The target is a HEPN domain-containing protein from Leptospirillum.

Target sequence: MPNSTDHLRYAEKHESFSNYLITQNIYLGWAITGLFYAAIHYIEAFLATVNIHSSQHRTRDSIIAENENLREVFLDFQELKNDSTQARYYGSEFTSDIVQERLENLQSLKSHILSLTK

Starting nanobody, numbered sequentially along the chain: QVQLVESGGGLVQAGGSLRLSCAASGYTDSIFFMGWFRQAPGKEREGVAAMILIEDSPLYADSVKGRFTISRDKGKNTVYLQMDSLKPEDTATYYCAAILIDEAGGFNDQWGQGTQVTVSS

Modelled complex:
Amino acid sequence: MPNSTDHLRYAEKHESFSNYLITQNIYLGWAITGLFYAAIHYIEAFLATVNIHSSQHRTRDSIIAENENLREVFLDFQELKNDSTQARYYGSEFTSDIVQERLENLQSLKSHILSLTK
Amino acid sequence: QVQLVESGGGLVQAGGSLRLSCAASGYTDSIFFMGWFRQAPGKEREGVAAMILIEDSPLYADSVKGRFTISRDKGKNTVYLQMDSLKPEDTATYYCAAILIDEAGGFNDQWGQGTQVTVSS
């Protein structure tokens, strides 16, 4: 299983990918999907430090909502998840303004997670 | 260095199918993303379908959802684009591209030579 350091590295790779696409102002649904995967890996980096794992029986959404250290970022995570789902499955167009809002969601979530890992 | 080689393009009637292949060689451990882009004459290049490799997660342009399927060969650094229900508006040069993140965290892309897909009426 990936450890906390592995997850942080993956999160940074997804973030770099999305930032590149945002800079080019094209493929914005793909950029949003990268932001969502970065958020997942930031969350999983924290969960690895406390040996918590998501599964079919206990979803990541429920873990975030219930954990006292993570519930603060639940809305940020949900907005990223919802737009990523729209980008991947439902044909939504995304403006640069929407992408900027999702980038702010990721930065807020990232900042919170990093504060938890000292 | 990563090299990308596309194959599988050609001429096909509307409603038909083609399968594109993109093989990556060289230092492939740095590849984060592989995907397909296309460009028709007089138009800007557009993303078609892609895969974030560590997630094994497909991405699709709206215009191809339900008709095109991206997949990969886990044992080889190869991605495939299965194109079904082809339409004349799918006519374009199709490029494979990879996004790499190098040892210093630097961000690079690599592009194939392109393969022509022509869909006749």
């Amino acid at each position: 299983m990936p450890n906390s350091t592995d997850h942080l590295r993956y999160a940074e790779k997804h973030e770099s990918f999305s930032n590149y696409l945002i800079t080019q102002n094209i493929y914005l649904g793909w950029a949003i999907t990268g932001l969502f995967y970065a958020a997942i890996h930031y969350i999983e980096a924290f969960l690895a430090t406390v040996n918590i794992h998501s599964s079919q029986h206990r979803t990541r959404d429920s873990i975030i909502a219930e954990n006292e250290n993570l519930r603060e970022v639940f809305l940020d995570f949900q907005e990223l998840k919802n737009d990523s789902t729209q980008a991947r499955y439902y044909g939504s167009e995304f403006t640069s303004d929407i992408v900027q809002e999702r980038l702010e969601n990721l930065q807020s979530l990232k900042s919170h997670i990093l504060s938890l890992t000292k | 260095q990563v090299q990308l080689v596309e194959s599988g393009g050609g001429l096909v009637q509307a409603g038909g199918s083609l399968r594109l292949s993109c093989a990556a060689s060289g230092y492939t451990d740095s590849i984060f993303f592989m995907g397909w882009f296309r460009q028709a004459p007089g138009k800007e290049r557009e993303g078609v379908a892609a895969m974030i490799l560590i997630e094994d997660s497909p991405l699709y342009a709206d215009s191809v959802k339900g008709r095109f399927t991206i997949s990969r060969d886990k044992g080889k650094n190869t991605v495939y684009l299965q194109m079904d229900s082809l339409k004349p508006e799918d006519t374009a040069t199709y490029y494979c591209a990879a996004i790499l993140i190098d040892e210093a965290g630097g961000f690079n892309d690599q592009w194939g030579q392109g393969t022509q897909v022509t869909v006749s009426s």

All the structures and outcomes here come from computational prediction, and none has been measured in an experiment.

What happens when the nanobody changes from E to M at position 55? Predicted affinity is far lower. In the starting design, this CDR2 glutamate hydrogen bonds to the target's H14 and H41 and rests against H14 and Y37. Methionine has a similar reach but no carboxylate, so the loss of those polar partnerships is a likely cause. The mutant has no reliable modelled pose, and the starting sequence remains the working design.

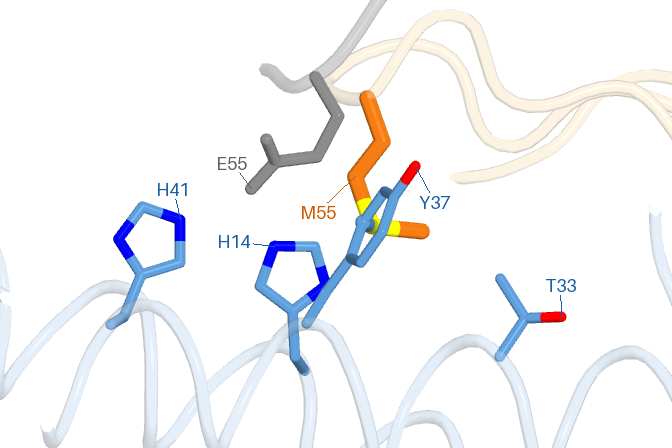
E to M at position 55 near the target's H14, Y37 and H41, with the old side chain in gray, the new one in orange and target residues in blue. Only one of the repeated predictions is pictured each time, with dashes for its possible hydrogen bonds; some don't hold up in repeat predictions, and the text doesn't count them.

How does I to T at position 52, also in CDR2, fare? It is predicted to weaken binding. The isoleucine lies against the target's H14 and Y37. Threonine keeps the branched shape but is smaller and more polar, which may make it a poorer cover for those rings. No dependable pose emerges to check that idea, and the isoleucine stays.

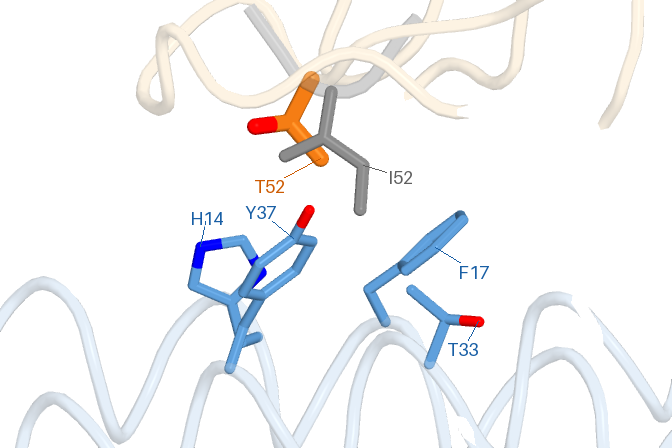
I to T at position 52, with the target's H14, F17, T33 and Y37.

What about L to F at position 59? This CDR2 mutation is expected to reduce affinity. Leucine touches the target's W30, T33 and R88, whereas phenylalanine keeps W30 and R88 but loses T33. Elsewhere, the binder's I52 gains a contact with the target's F17, while the framework residue K65 loses its hydrogen bond to the backbone of the target's A87. The broad, flat ring seems to fit less well than leucine, which is retained.

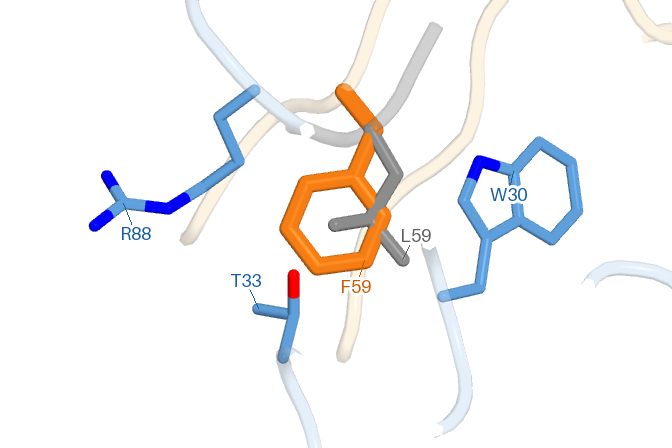
L to F at position 59, beside the target's W30, T33 and R88.

What does F to G at position 32 do? It is predicted to weaken binding sharply. This CDR1 phenylalanine spans three helical residues of the target: K13, H14 and F17. Glycine removes the whole side chain and makes the loop more flexible, and either effect could matter. The mutant cannot be placed on the target with confidence, so the working design keeps its phenylalanine.

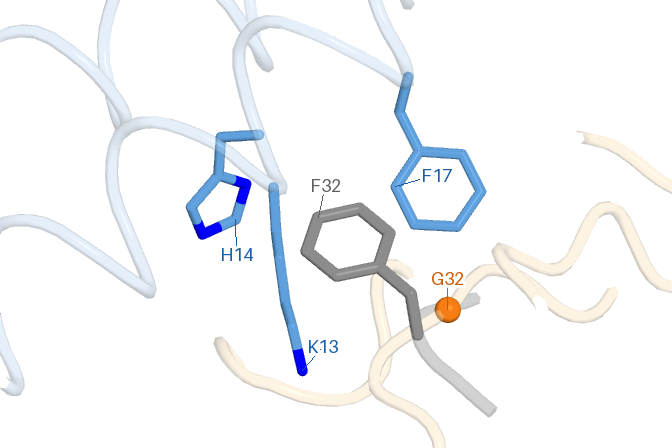
F to G at position 32, with the target's K13, H14 and F17.

And L to Y at position 59? Predicted affinity is lower. Tyrosine holds on to the target's W30 and R88 and reaches A87, but it gives up leucine's contact with T33. As with phenylalanine, the binder's I52 picks up the target's F17 and K65 loses its bond to the A87 backbone. Two aromatic residues producing the same pattern suggest that this site suits leucine's shape better than a ring, and the mutation is dropped.

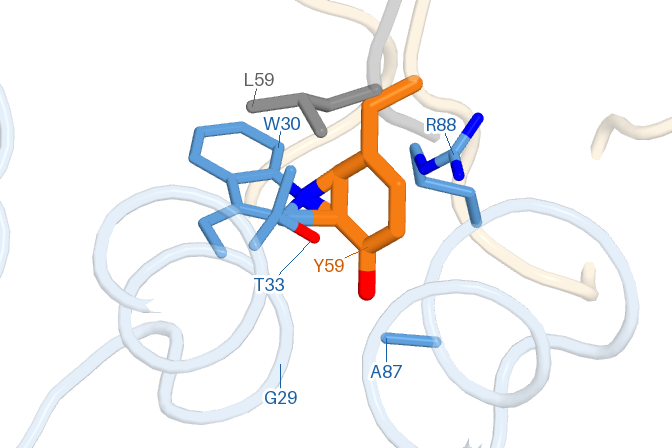
L to Y at position 59, among the target's W30, T33, A87 and R88.

How does the design respond to F to L at position 32? Affinity is expected to fall steeply. Leucine is hydrophobic, but it lacks the flat face that phenylalanine presents to the target's K13, H14 and F17, and the mutant yields no trustworthy pose. Together with the glycine result, this suggests that the position depends on the size or aromatic character of the ring. The working design is unchanged.

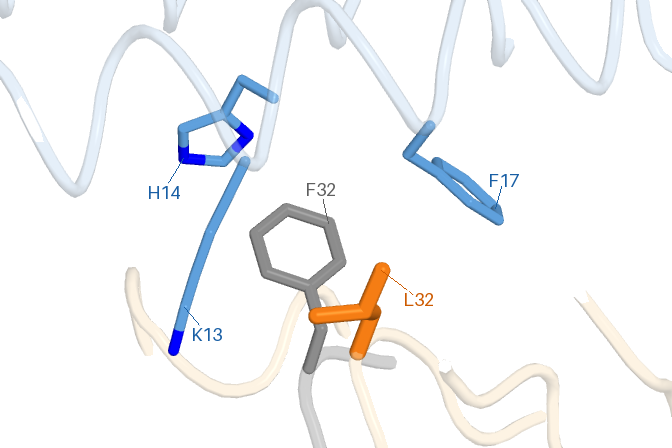
F to L at position 32, next to the target's K13, H14 and F17.

What comes of E to I at position 55? Binding is predicted to be much weaker. Like methionine, isoleucine cannot replace glutamate's hydrogen bonds to the target's H14 and H41, and the model again settles on no convincing pose. With two differently shaped nonpolar residues faring so poorly, the polar end of the side chain looks like the important part. Glutamate stays.

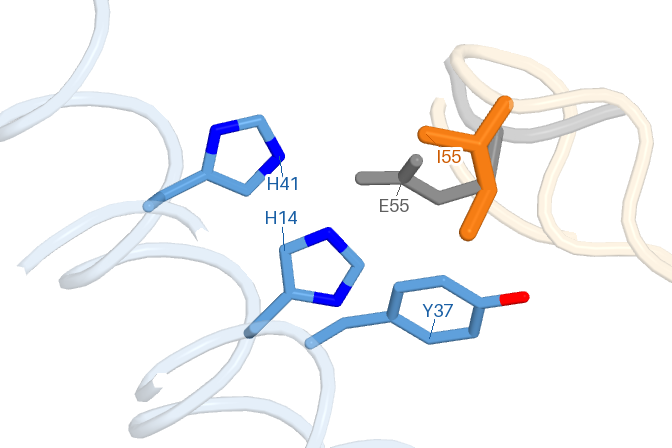
I in place of E at position 55, laid onto the earlier design's pose beside the target's H14, Y37 and H41.

Where does I to R at position 54 lead? The mutation is expected to reduce affinity. This CDR2 isoleucine sits against the target's Y10 and H14. Arginine keeps Y10 and even forms a hydrogen bond with it, but it no longer touches H14, and the binder's I52 loses the target's Y37. An exposed hydrogen bond has to compete with water, so it may not repay the lost packing. The mutant is set aside.

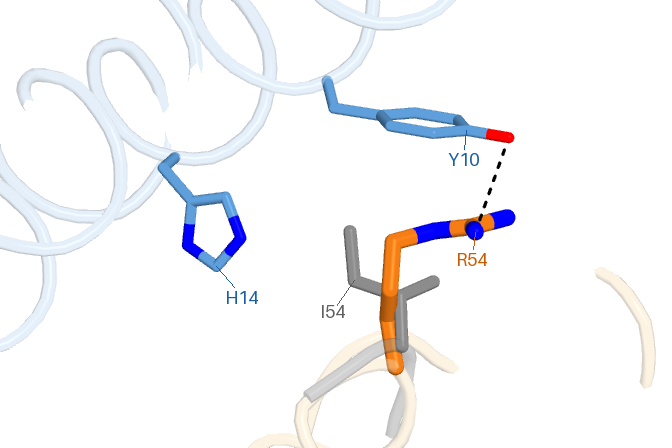
I to R at position 54, with the target's Y10 and H14.

What is the effect of F to M at position 32? Predicted affinity is lower, though the drop is smaller than with glycine or leucine. Methionine still reaches the target's K13 but lets go of H14 and F17, while the binder's K65 moves its hydrogen bond from the backbone of the target's A87 to that of Y89. A long, flexible chain can apparently do only part of the ring's job. Phenylalanine remains in place.

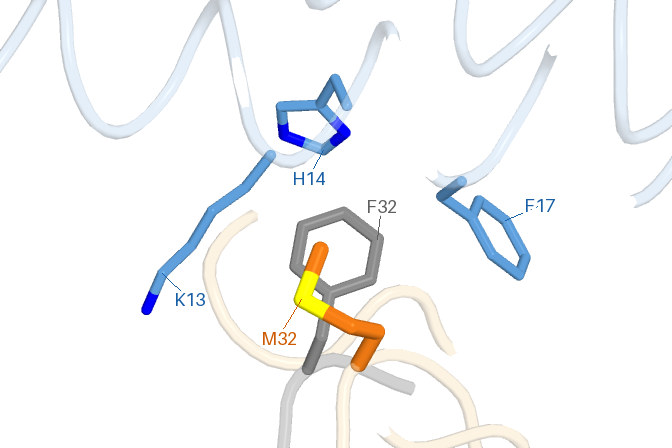
F to M at position 32, alongside the target's K13, H14 and F17.

How about F to Y at position 33, the next residue in CDR1? This is predicted to weaken binding. Both rings contact the target's F17 and W30, so the local contacts do not explain the difference. The losses appear elsewhere: the binder's S57 no longer rests against the target's Y37, and K65 loses its bond to the A87 backbone. The added hydroxyl may nudge the nanobody out of position, and it is not kept.

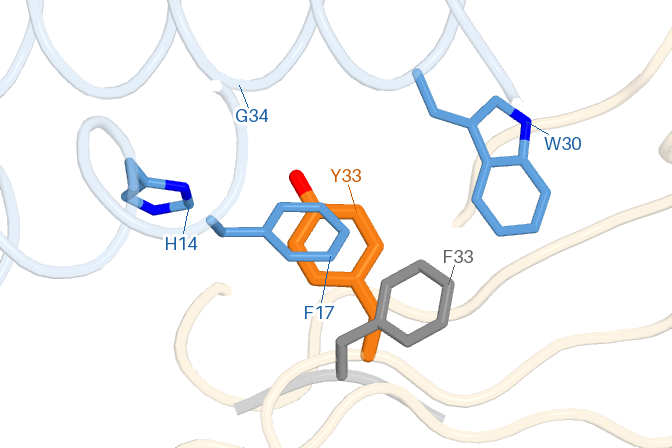
F to Y at position 33, with the target's H14, F17, W30 and G34.

What follows from S to Y at position 57? The mutation is expected to enhance affinity. This CDR2 serine touches the target's Y37 and hydrogen bonds to it. Tyrosine gives up the bond but lies against T33 and R88 as well as Y37.

The binder's I52 loses its own contact with Y37, while in CDR3 the backbone of I101 gains a hydrogen bond to the target's K13 and E103 meets the target's R9. The benefit could come from more nonpolar surface at position 57, from these distant adjustments, or from both. This mutant becomes the working design.

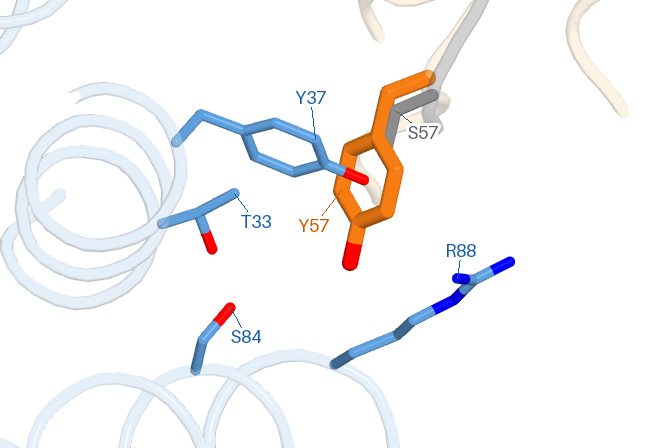
S to Y at position 57, among the target's T33, Y37, S84 and R88.

What does I to V at position 101 do to this design? Predicted affinity is lower. The CDR3 isoleucine contacts the target's K13 and F17, and its backbone hydrogen bonds to K13. Valine is only one carbon smaller, yet it makes no lasting contact with the target.

The binder's E103 also loses its salt bridges to the target's R9 and K13, although F107 gains contacts with the target's S16 and F17. Isoleucine's extra reach seems to help seat this stretch of the loop, and it stays.

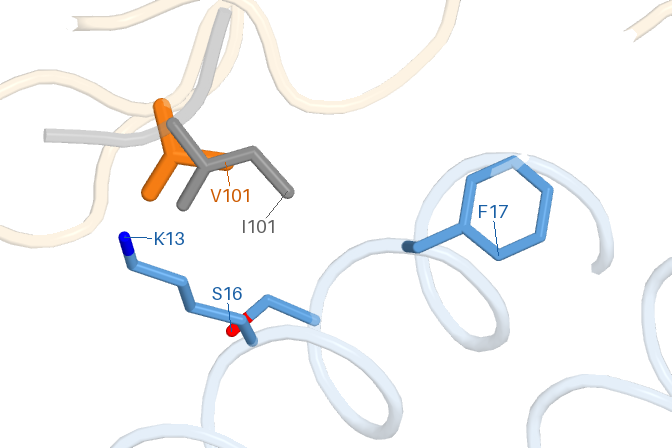
I to V at position 101, near the target's K13, S16 and F17.

What happens with E to D at position 55? It is predicted to weaken binding greatly. In the working design, glutamate hydrogen bonds to the target's H14 and H41 and touches both of them and Y37. Aspartate has the same charge on a shorter chain, so it might struggle to reach the histidines in this design, which carries Y57. Without a reliable pose that is only a guess, and the mutation is not adopted.

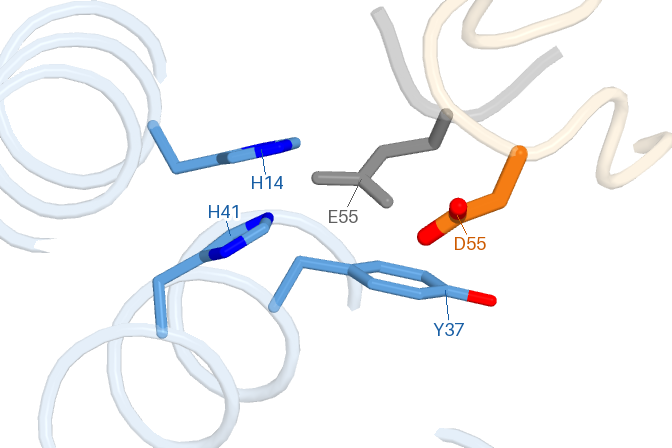
E to D at position 55 in the design carrying Y57, with the target's H14, Y37 and H41.

How do L to E at position 59 and D to T at position 109 fare together? The pair is expected to reduce affinity. Glutamate keeps leucine's contact with the target's W30 but trades T33 for R88. In CDR3, threonine forms a hydrogen bond with the target's Y20, which the aspartate only grazes.

The binder gains a few contacts elsewhere, including I99 with the target's Y20. However, its G47 and K65 lose their hydrogen bonds to the target's Y27 and A87, and Y57 loses the target's T33. A charge beside W30 could be costly, but the two mutations cannot be judged separately, and neither is carried forward.

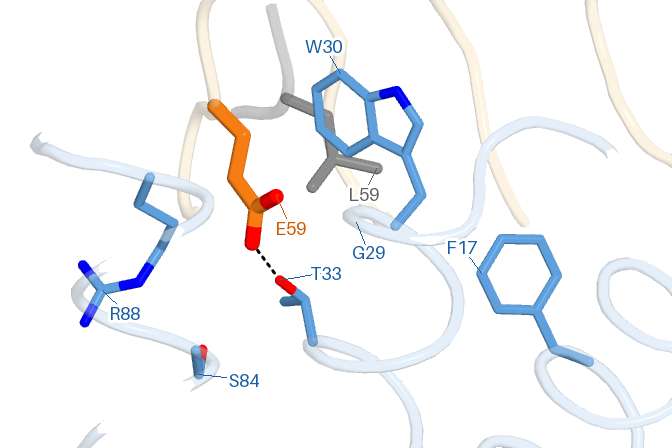
L to E at position 59, with the target's F17, W30, T33 and R88.

What about Y to V at position 57? Predicted affinity is higher. Valine keeps only the contact with the target's Y37, giving up tyrosine's reach to T33 and R88, so the contacts alone do not explain the gain. Both residues are predicted to improve on serine, which suggests that nonpolar surface against Y37 is what counts, and valine may supply it with less crowding. The working design now carries V57.

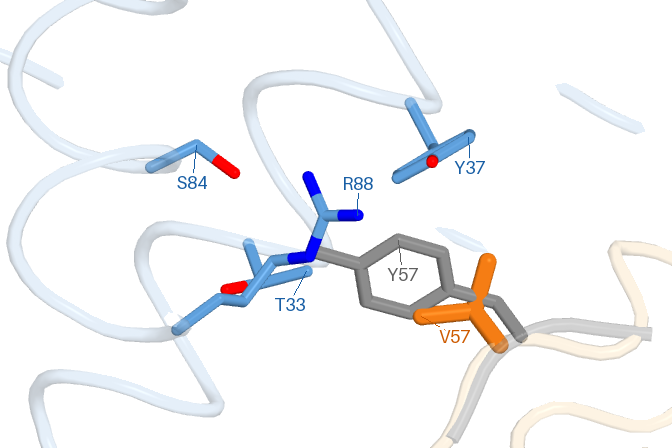
Y to V at position 57, beside the target's T33, Y37, S84 and R88.

How does E to D at position 55 fare with valine at position 57? Here it is predicted to strengthen binding. Aspartate preserves both hydrogen bonds to the target's H14 and H41 and still touches Y37 and H41, losing only the packing against H14. A shorter chain has less flexibility to give up on binding, which may help.

The same mutation is predicted to be very harmful alongside Y57, and position 57 is the only difference between the two mutants. Perhaps the smaller valine lets the loop settle close enough for aspartate to reach. D55 joins the working design.

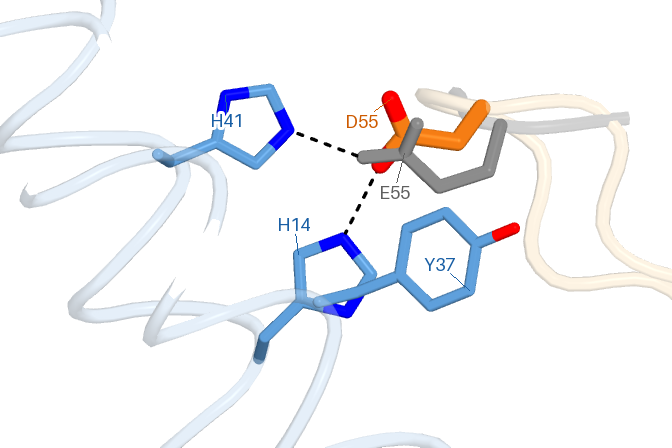
E to D at position 55 in the design carrying V57, with the target's H14, Y37 and H41.

What comes of combining F to L at position 33 with G to L at position 105? Together they are expected to enhance affinity. Leucine at position 33 keeps the contact with the target's F17 and gives up W30. Position 105, in CDR3, has no persistent contact with the target before or after, so any effect there is probably indirect, perhaps through the shape of the loop. The contacts do not explain the improvement, and neither mutation can take the credit alone. Both are kept.

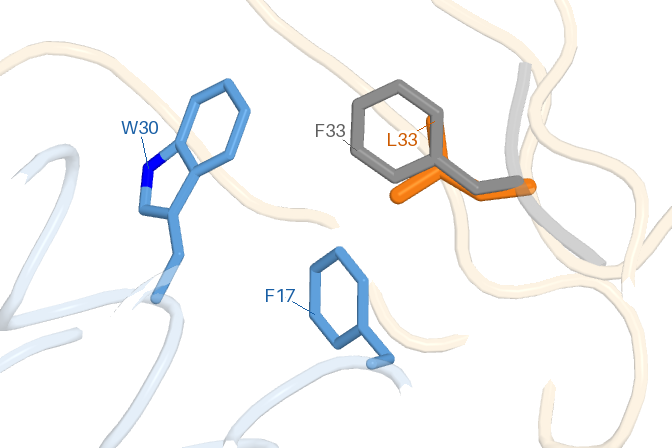
F to L at position 33, with the target's F17 and W30.

That mutant is the best design overall. It differs from the start by F to L at position 33, E to D at position 55, S to V at position 57 and G to L at position 105. Its predicted affinity is far higher than the starting nanobody's, and its interface is modelled with confidence.

Final sequence: QVQLVESGGGLVQAGGSLRLSCAASGYTDSIFLMGWFRQAPGKEREGVAAMILIDDVPLYADSVKGRFTISRDKGKNTVYLQMDSLKPEDTATYYCAAILIDEALGFNDQWGQGTQVTVSS

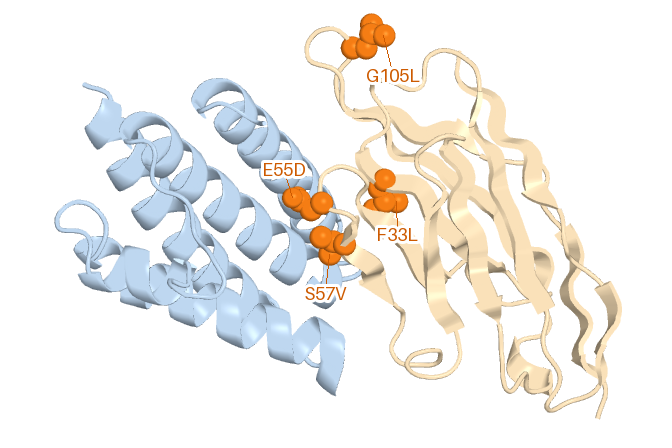
The whole final complex, with the target in pale blue, the binder in pale orange and the side chains that differ from the start as orange spheres.

For this target, the predictions favor a largely hydrophobic binding surface with a well-placed acidic group. The target's F17 is a hub, met by the binder's F32, L33, I52, L59, I99 and I101. Position 32 does best with phenylalanine across the target's K13, H14 and F17. Isoleucine is favored at positions 52, 54 and 101, and leucine at position 59, against the target's W30 and T33. Position 55 calls for a carboxylate to hydrogen bond with the target's H14 and H41. The best pairing is aspartate there with a compact valine at position 57, against the target's Y37.

The predictions argue against nonpolar residues at position 55, giving up the ring at 32, aromatic residues at 59 and tyrosine at 33. They also disfavor threonine at 52, arginine at 54 and valine at 101. Positions 55 and 57 are best chosen together, since aspartate at 55 is predicted to weaken binding with Y57 and to strengthen it with V57.